# A helical minibinder on the surface of an actinomycete glyoxalase

The binder covers a patch of an Actinomycetes glyoxalase where a short helix lies beside a set of strands. The helix presents a histidine, an alanine and a tyrosine, the strands add an isoleucine and a tryptophan, and charged residues lie close by. A helical minibinder of 74 residues spans both parts of this surface.

Target sequence: MTTLYVLDIPENTTIASVADVDPAVRVDHVGPYFRIVSDGEIVIDRRATGCRHAVWYSSVSGLSDSRITQWDKDALRVEAS

Starting binder sequence: SQKLKNKLKKILLKIFEKMIEGNYKLAKEMVEDFKDAEELVEVLQRLLKAEPPNLSEELKEKAKEIIKEYEEEQ

The two are predicted to dock like this:
């Protein structure tokens, strides 16, 4: 099970909403964070989020039993570890 | 200044290395994607606010010092 935490601020909202388009992904809130959970891999297409550079590379606040395998101009990719 | 820009890059690289569990090649590629000191300062300020895992108090204080130095030059 893959878990990603993203600070719930207006500039990060599209990260959560883009992740949530995948039916395997669930999004809820834990304290000040979006909690993004998948039974498989989480893949977030950067272009779909519209995030500018500084937002994109500061978007991850935490991981649970997970690791980042891609984080570049194309995607943020997280898998179970 | 270029000296200050290099300081910002070095601290950002250390932070990214911690966030992605020591994948130096990926961390270096992430840092090289930033073009100017203003972008470097902004991403560092956002990371300090987000408080990603494995970010030591030493790295946080060092980043704050370098940001303050940059802001005083403005």
């Amino acid at each position: 099970m893959t878990t990603l935490y993203v600070l719930d601020i207006p500039e990060n909202t599209t990260i959560a909403s883009v992740a949530d388009v995948d039916p395997a992904v669930r999004v809820d809130h834990v304290g000040p964070y979006f909690r993004i959970v998948s039974d498989g891999e989480i893949v977030i297409d950067r272009r779909a989020t519209g995030c500018r550079h500084a937002v994109w590379y500061s978007s991850v606040s935490g991981l649970s039993d997970s690791r980042i395998t891609q984080w570049d101009k194309d995607a943020l990719r997280v898998e179970a570890s | 200044s270029q000296k200050l820009k290099n300081k910002l890059k070095k601290i950002l690289l250390k932070i990214f290395e911690k966030m992605i569990e020591g994948n130096y090649k990926l961390a270096k590629e992430m840092v090289e994607d930033f073009k100017d000191a203003e972008e470097l300062v902004e991403v560092l300020q956002r990371l300090l606010k987000a408080e990603p895992p494995n970010l030591s108090e030493e790295l946080k204080e060092k980043a704050k010092e370098i940001i303050k130095e940059y802001e005083e030059e403005q």

Each trial makes one or two swaps in the working design, the best binder up to that point. All structures and effects described here come from computation, and none has been measured in an experiment.

## The loops and the end of the third helix

Trial 1, F34Y, gives a predicted loss. The binder's Phe34, in the loop after its second helix, rests against target His53 and Tyr57, whereas tyrosine keeps only His53. The neighboring binder Asp33 also loses its backbone hydrogen bond with His53. The site probably has no good place for the added hydroxyl, which needs both room and a polar partner.

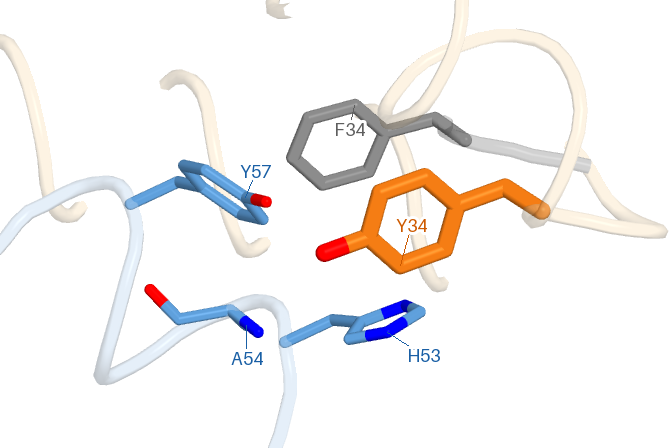
F34Y beside target His53, Ala54 and Tyr57, with the old side chain in gray, the new one in orange and target residues in blue. Here and below, any dashes link polar atoms that lie close in one sampled model; the description keeps to bonds found in a majority of the models.

In trial 2, A50P is computed to be strongly unfavorable. Ala50, in the binder's third helix, makes a backbone hydrogen bond with target Ser61, but the proline variant cannot be placed on the target with any certainty. Proline lacks an amide hydrogen and restricts the backbone, so it may distort this stretch of helix.

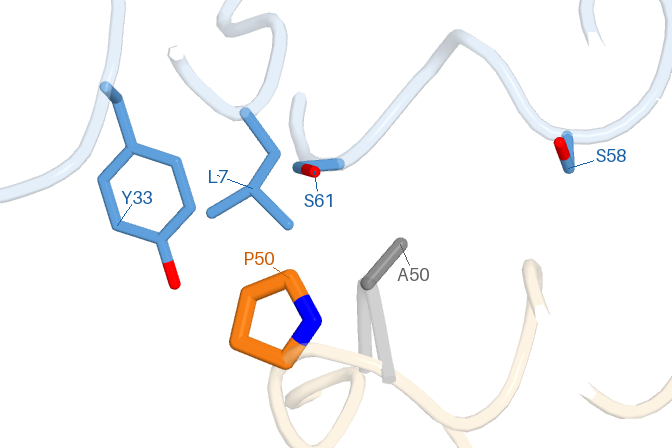
A50P laid onto the earlier design's pose, with target Leu7, Tyr33, Ser58 and Ser61.

Trial 3, K28Q, is expected to enhance affinity. The swap removes a positive charge from the binder's second helix, where neither lysine nor glutamine holds a lasting contact with the target. The contacts therefore do not explain the gain. Gln28 enters the working design.

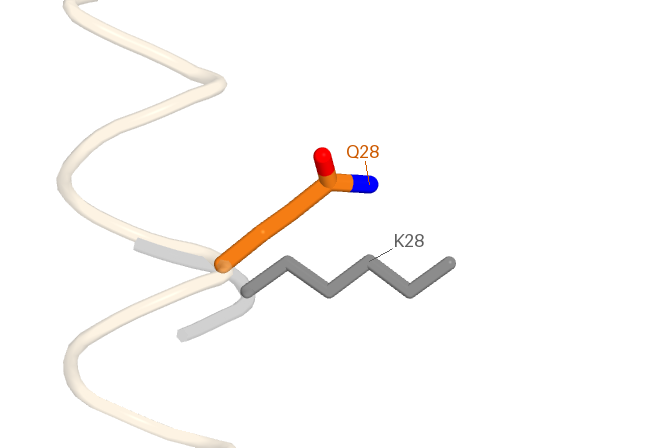
K28Q, with no target residue close enough to be drawn.

Trial 4 makes P53I, and the result is a predicted loss. The binder's loop residue Pro53 lies against target Gly62. Isoleucine instead forms a backbone-to-backbone hydrogen bond with target Ser61, while binder Ala50 loses its own bond to that serine. One hydrogen bond is thus traded for another, and the loop may miss the rigidity of proline.

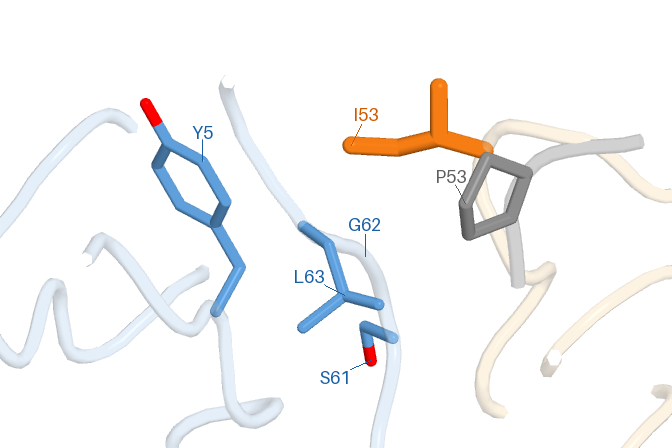
P53I near target Tyr5, Ser61, Gly62 and Leu63.

## Along the target's strands

Trial 5 combines L26M and K49M, for a large predicted gain. In the binder's second helix, Leu26 meets only target Gln70, while Met26 covers Thr69 as well. In the third helix, Lys49 hardly reaches target Leu7, while Met49 settles against it. Methionine is flexible and largely nonpolar, which plausibly lets it mold itself to both sites. The gain cannot be divided between the two swaps, and both are carried forward.

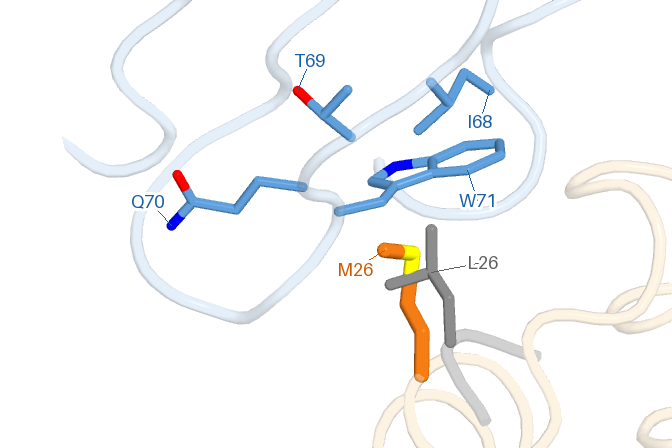
L26M against target Ile68, Thr69, Gln70 and Trp71.

In trial 6, A50K is computed to be neutral. In place of the backbone bond to target Ser61, lysine lies along target Ser58 and hydrogen bonds to its backbone. Binder Asp33 gains contacts, including a salt bridge with the target's Arg46, but binder Ile20 and Pro53 lose their hold on target Ile68 and Gly62, respectively. These changes appear to cancel, and Ala50 stays.

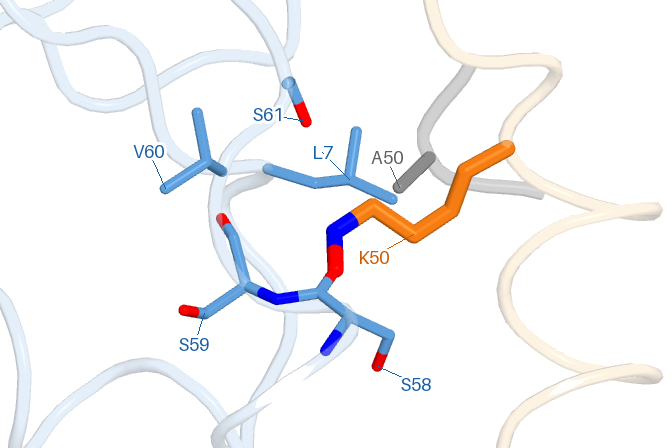
A50K with target Leu7, Ser58, Ser59, Val60 and Ser61.

Trial 7, M26I, is expected to reduce affinity sharply. Where the binder's Met26 fits against target Thr69 and Gln70, isoleucine only grazes the strand from Ile68 to Trp71. All three residues tried here are hydrophobic, so shape is the likely cause. Unlike leucine and methionine, isoleucine branches right next to the backbone, and it has less reach than methionine.

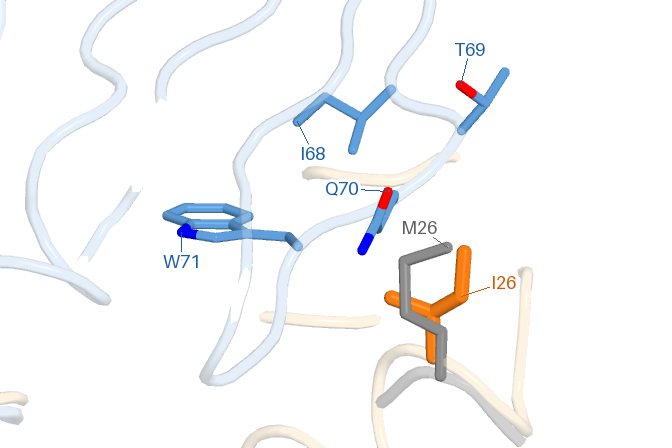
M26I facing target Ile68, Thr69, Gln70 and Trp71.

Trial 8, I20L, leaves predicted affinity about the same. Ile20, in the binder's first helix, touches target Ile68 and Trp71, and leucine retains only Ile68. A hydrophobic side chain of this size seems to serve with either branching pattern. The working design keeps Ile20.

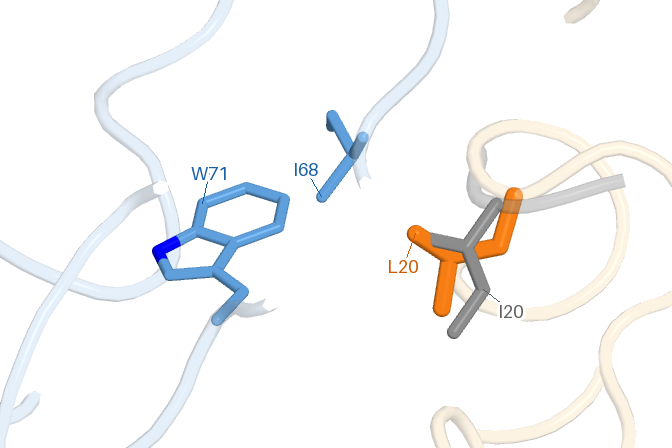
I20L next to target Ile68 and Trp71.

## The third helix and the margins of the interface

Trial 9, D36T, is computed to be favorable. Neither residue at this binder loop position, just before the third helix, engages the target consistently. Elsewhere, binder Pro53 gains contact with target Val60, and binder Val43 loses contact with target Tyr57. Removing the charge or altering the loop might adjust how the helix sits, but no direct contact accounts for the result. Thr36 joins the working design.

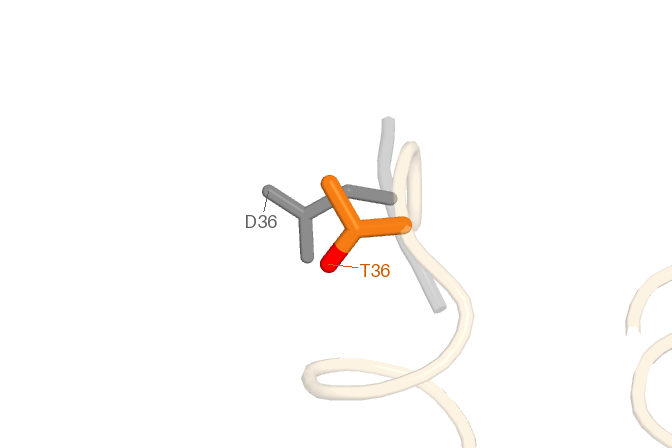
D36T, with no target residue near enough to appear.

With M49L, trial 10 brings no appreciable predicted change. Leucine at binder position 49 lies against target Leu7 just as methionine does, suggesting that this contact needs a nonpolar partner but not methionine in particular. Met49 is retained.

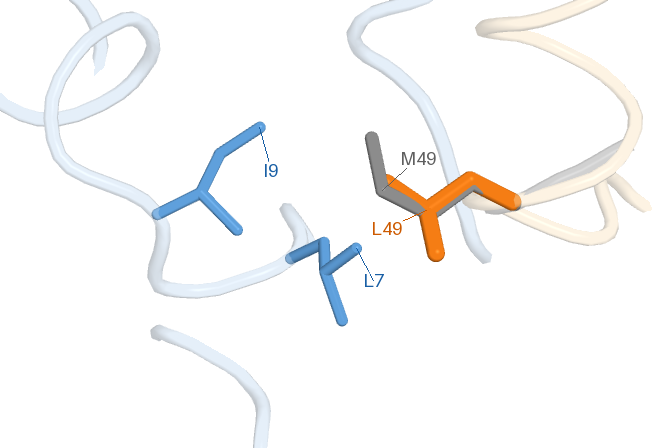
M49L beside target Leu7 and Ile9.

Trial 11, V43T, produces a predicted loss. Val43, in the binder's third helix, sits against target Ala54. Threonine keeps that contact and adds target Tyr57, but binder Phe34 comes away from Ala54, and binder Pro53 from target Val60 and Ser61. Valine and threonine have nearly the same shape, so the cost may lie in placing a hydroxyl in nonpolar surroundings.

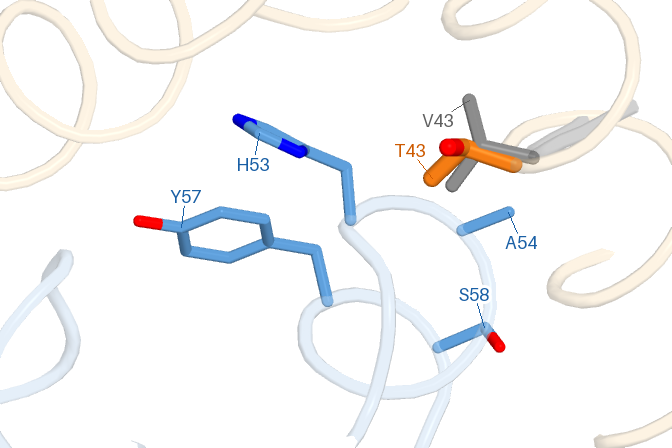
V43T with target His53, Ala54, Tyr57 and Ser58.

In trial 12, I11V is expected to leave affinity essentially unchanged. The swap trims one carbon from a side chain in the binder's first helix that makes no persistent target contact in either form. Binder Pro53 loses touch with target Val60, apparently at little cost. Ile11 remains.

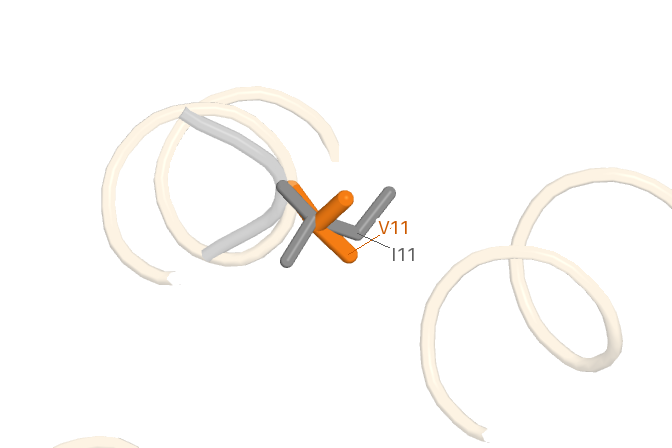
I11V, with no target residue within drawing distance.

## Around the target's helix and its neighbors

Trial 13 pairs V43I with R46L and is computed to be unfavorable. Binder Ile43 keeps target Ala54 and also reaches Tyr57. The binder's Arg46, one turn further along the third helix, lies across target Ala54 and Val55 and forms a salt bridge with target Glu11, although it sits near the like charge of target Arg52. Leucine preserves the packing and removes that repulsion, but gives up the salt bridge. The lost ion pair is a plausible cause, though Ile43 may also contribute.

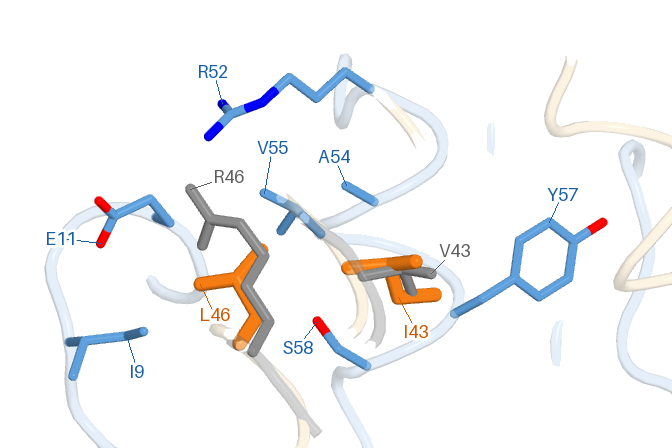
R46L and V43I among target residues including Glu11, Arg52, Ala54, Val55 and Tyr57.

Trial 14 applies F34Y to the present working design, with a large predicted loss. Binder Phe34 now contacts target His53, Ala54 and Tyr57, and tyrosine again holds only His53. Binder Arg46 also loses target Val55, and binder Pro53 loses target Val60 and Ser61. The penalty may exceed that of trial 1 because there is now more packing to disturb.

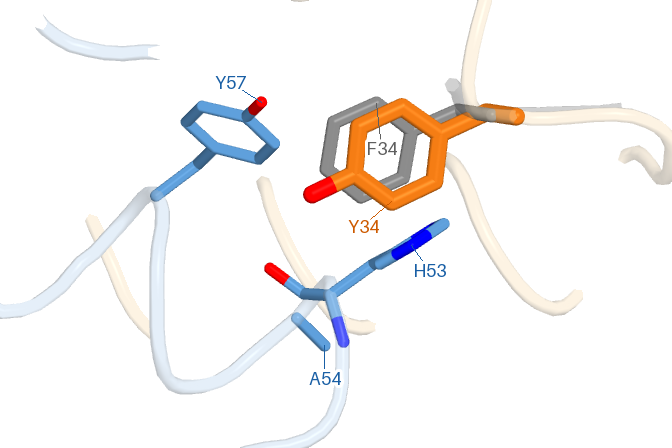
F34Y with target His53, Ala54 and Tyr57.

In trial 15, K25A and R46L together are expected to reduce affinity. Position 25, in the binder's second helix, has no stable target contact as lysine or alanine. Binder Leu46 again covers target Ala54 and Val55 but cannot pair with target Glu11. A second loss with a different companion swap points toward R46L, without isolating it.

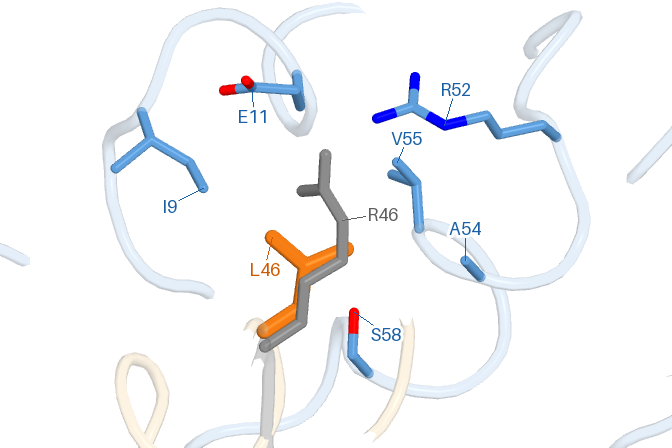
R46L near target Glu11, Arg52, Ala54 and Val55.

Trial 16 introduces M19V and R46S, giving a predicted loss. In the binder's first helix, Val19 maintains the contact that methionine makes with target Trp71. Binder Ser46 only brushes target Ala54 and Ser58, so both the salt bridge and the packing of arginine disappear. The contacts implicate position 46 more than position 19, but either swap could carry a cost.

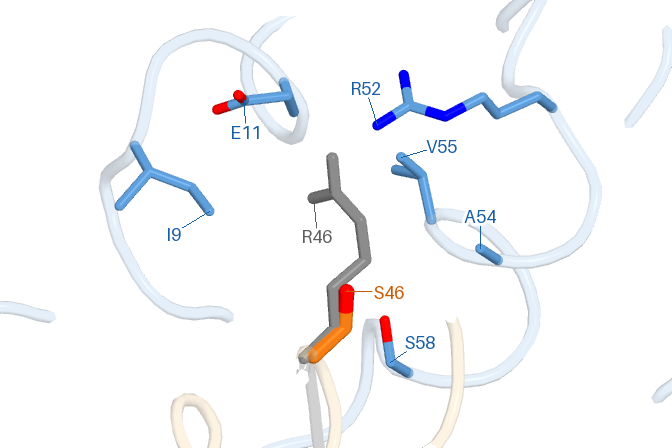
R46S near target Glu11, Arg52, Ala54, Val55 and Ser58.

The pair in trial 17, E39N and R46M, is computed to be unfavorable. Glu39, in the binder's third helix, makes only glancing contact with target His53, and asparagine has no regular partner on the target. Binder Met46 mimics the nonpolar stem of arginine on target Ala54 and Val55, but offers Glu11 no charge. Every replacement of binder Arg46 loses this salt bridge, along with the contact of binder Pro53 with target Leu63, which suggests that packing at position 46 is not enough.

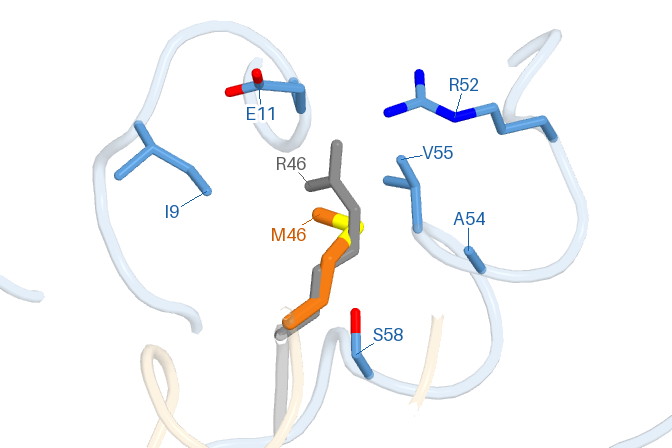
R46M near target Glu11, Arg52, Ala54 and Val55.

Trial 18, A37S, is predicted to make little difference. The swap adds a hydroxyl at the start of the binder's third helix, where neither side chain stays in contact with the target. The working design keeps Ala37.

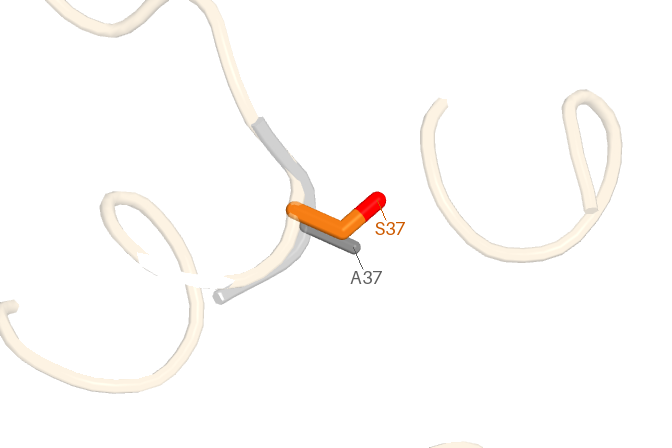
A37S, with no target residue close enough to show.

Trial 19, M19N, is expected to reduce affinity. The binder's Met19 rests on target Trp71, whereas asparagine only skims Trp71 and Val60. Binder Pro53 also loses target Val60 and Leu63. A short, polar amide is probably a poor substitute for methionine against the broad indole ring.

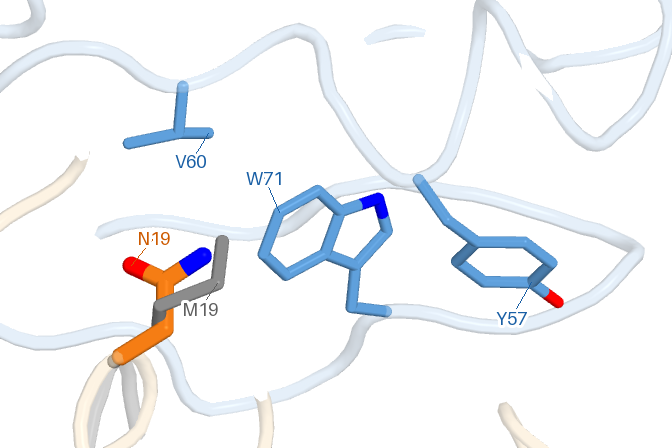
M19N with target Tyr57, Val60 and Trp71.

## The interface as a whole

The best design is the one reached in trial 9. It carries L26M, K28Q, D36T and K49M, shows a large predicted gain over the starting binder, and has a confidently modelled interface.

Final binder sequence: SQKLKNKLKKILLKIFEKMIEGNYKMAQEMVEDFKTAEELVEVLQRLLMAEPPNLSEELKEKAKEIIKEYEEEQ

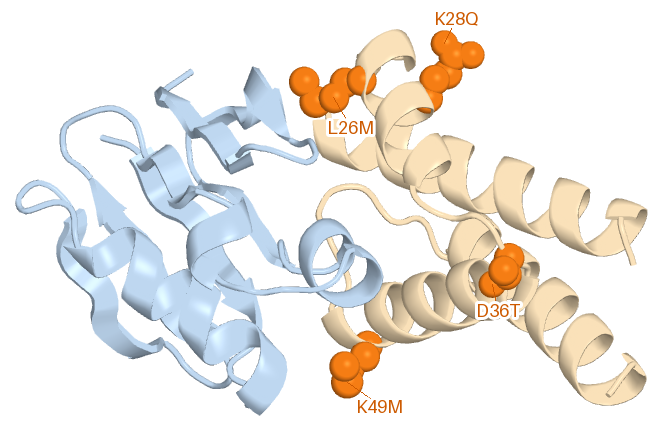
The whole final complex, with the target in pale blue, the binder in pale orange and the side chains that differ from the start as orange spheres.

The predictions favor a binder that lays nonpolar side chains over both the target's helix and its strands. On the helix, binder Phe16, Met30 and Phe34 gather around target Tyr57, while binder Val43 and Leu47 cover target Ala54 and Ser58. On the strands, binder Met19 and Met30 meet target Trp71, the flexible Met26 spans target Thr69 and Gln70, and binder Pro53 lies along target Val60 to Leu63. Binder positions 20 and 49, facing target Ile68 and Leu7, are more permissive, and each accepts leucine.

Charged side chains complete the modelled interface. Binder Asp33 pairs with target Arg46, binder Glu42 with target Arg52, and binder Arg46 with target Glu11. Only the last of these binder residues is varied, always alongside another swap, and each such trial favors the design that keeps arginine.

The predictions disfavor a hydroxyl at binder position 34 or 43, a short polar residue at 19, isoleucine at 26 or 53, and proline at 50. They favor Gln28 and Thr36 for reasons the contacts leave open. On the target itself, they favor nonpolar side chains with the reach and shape to fit its surface, with the charge pairs left intact.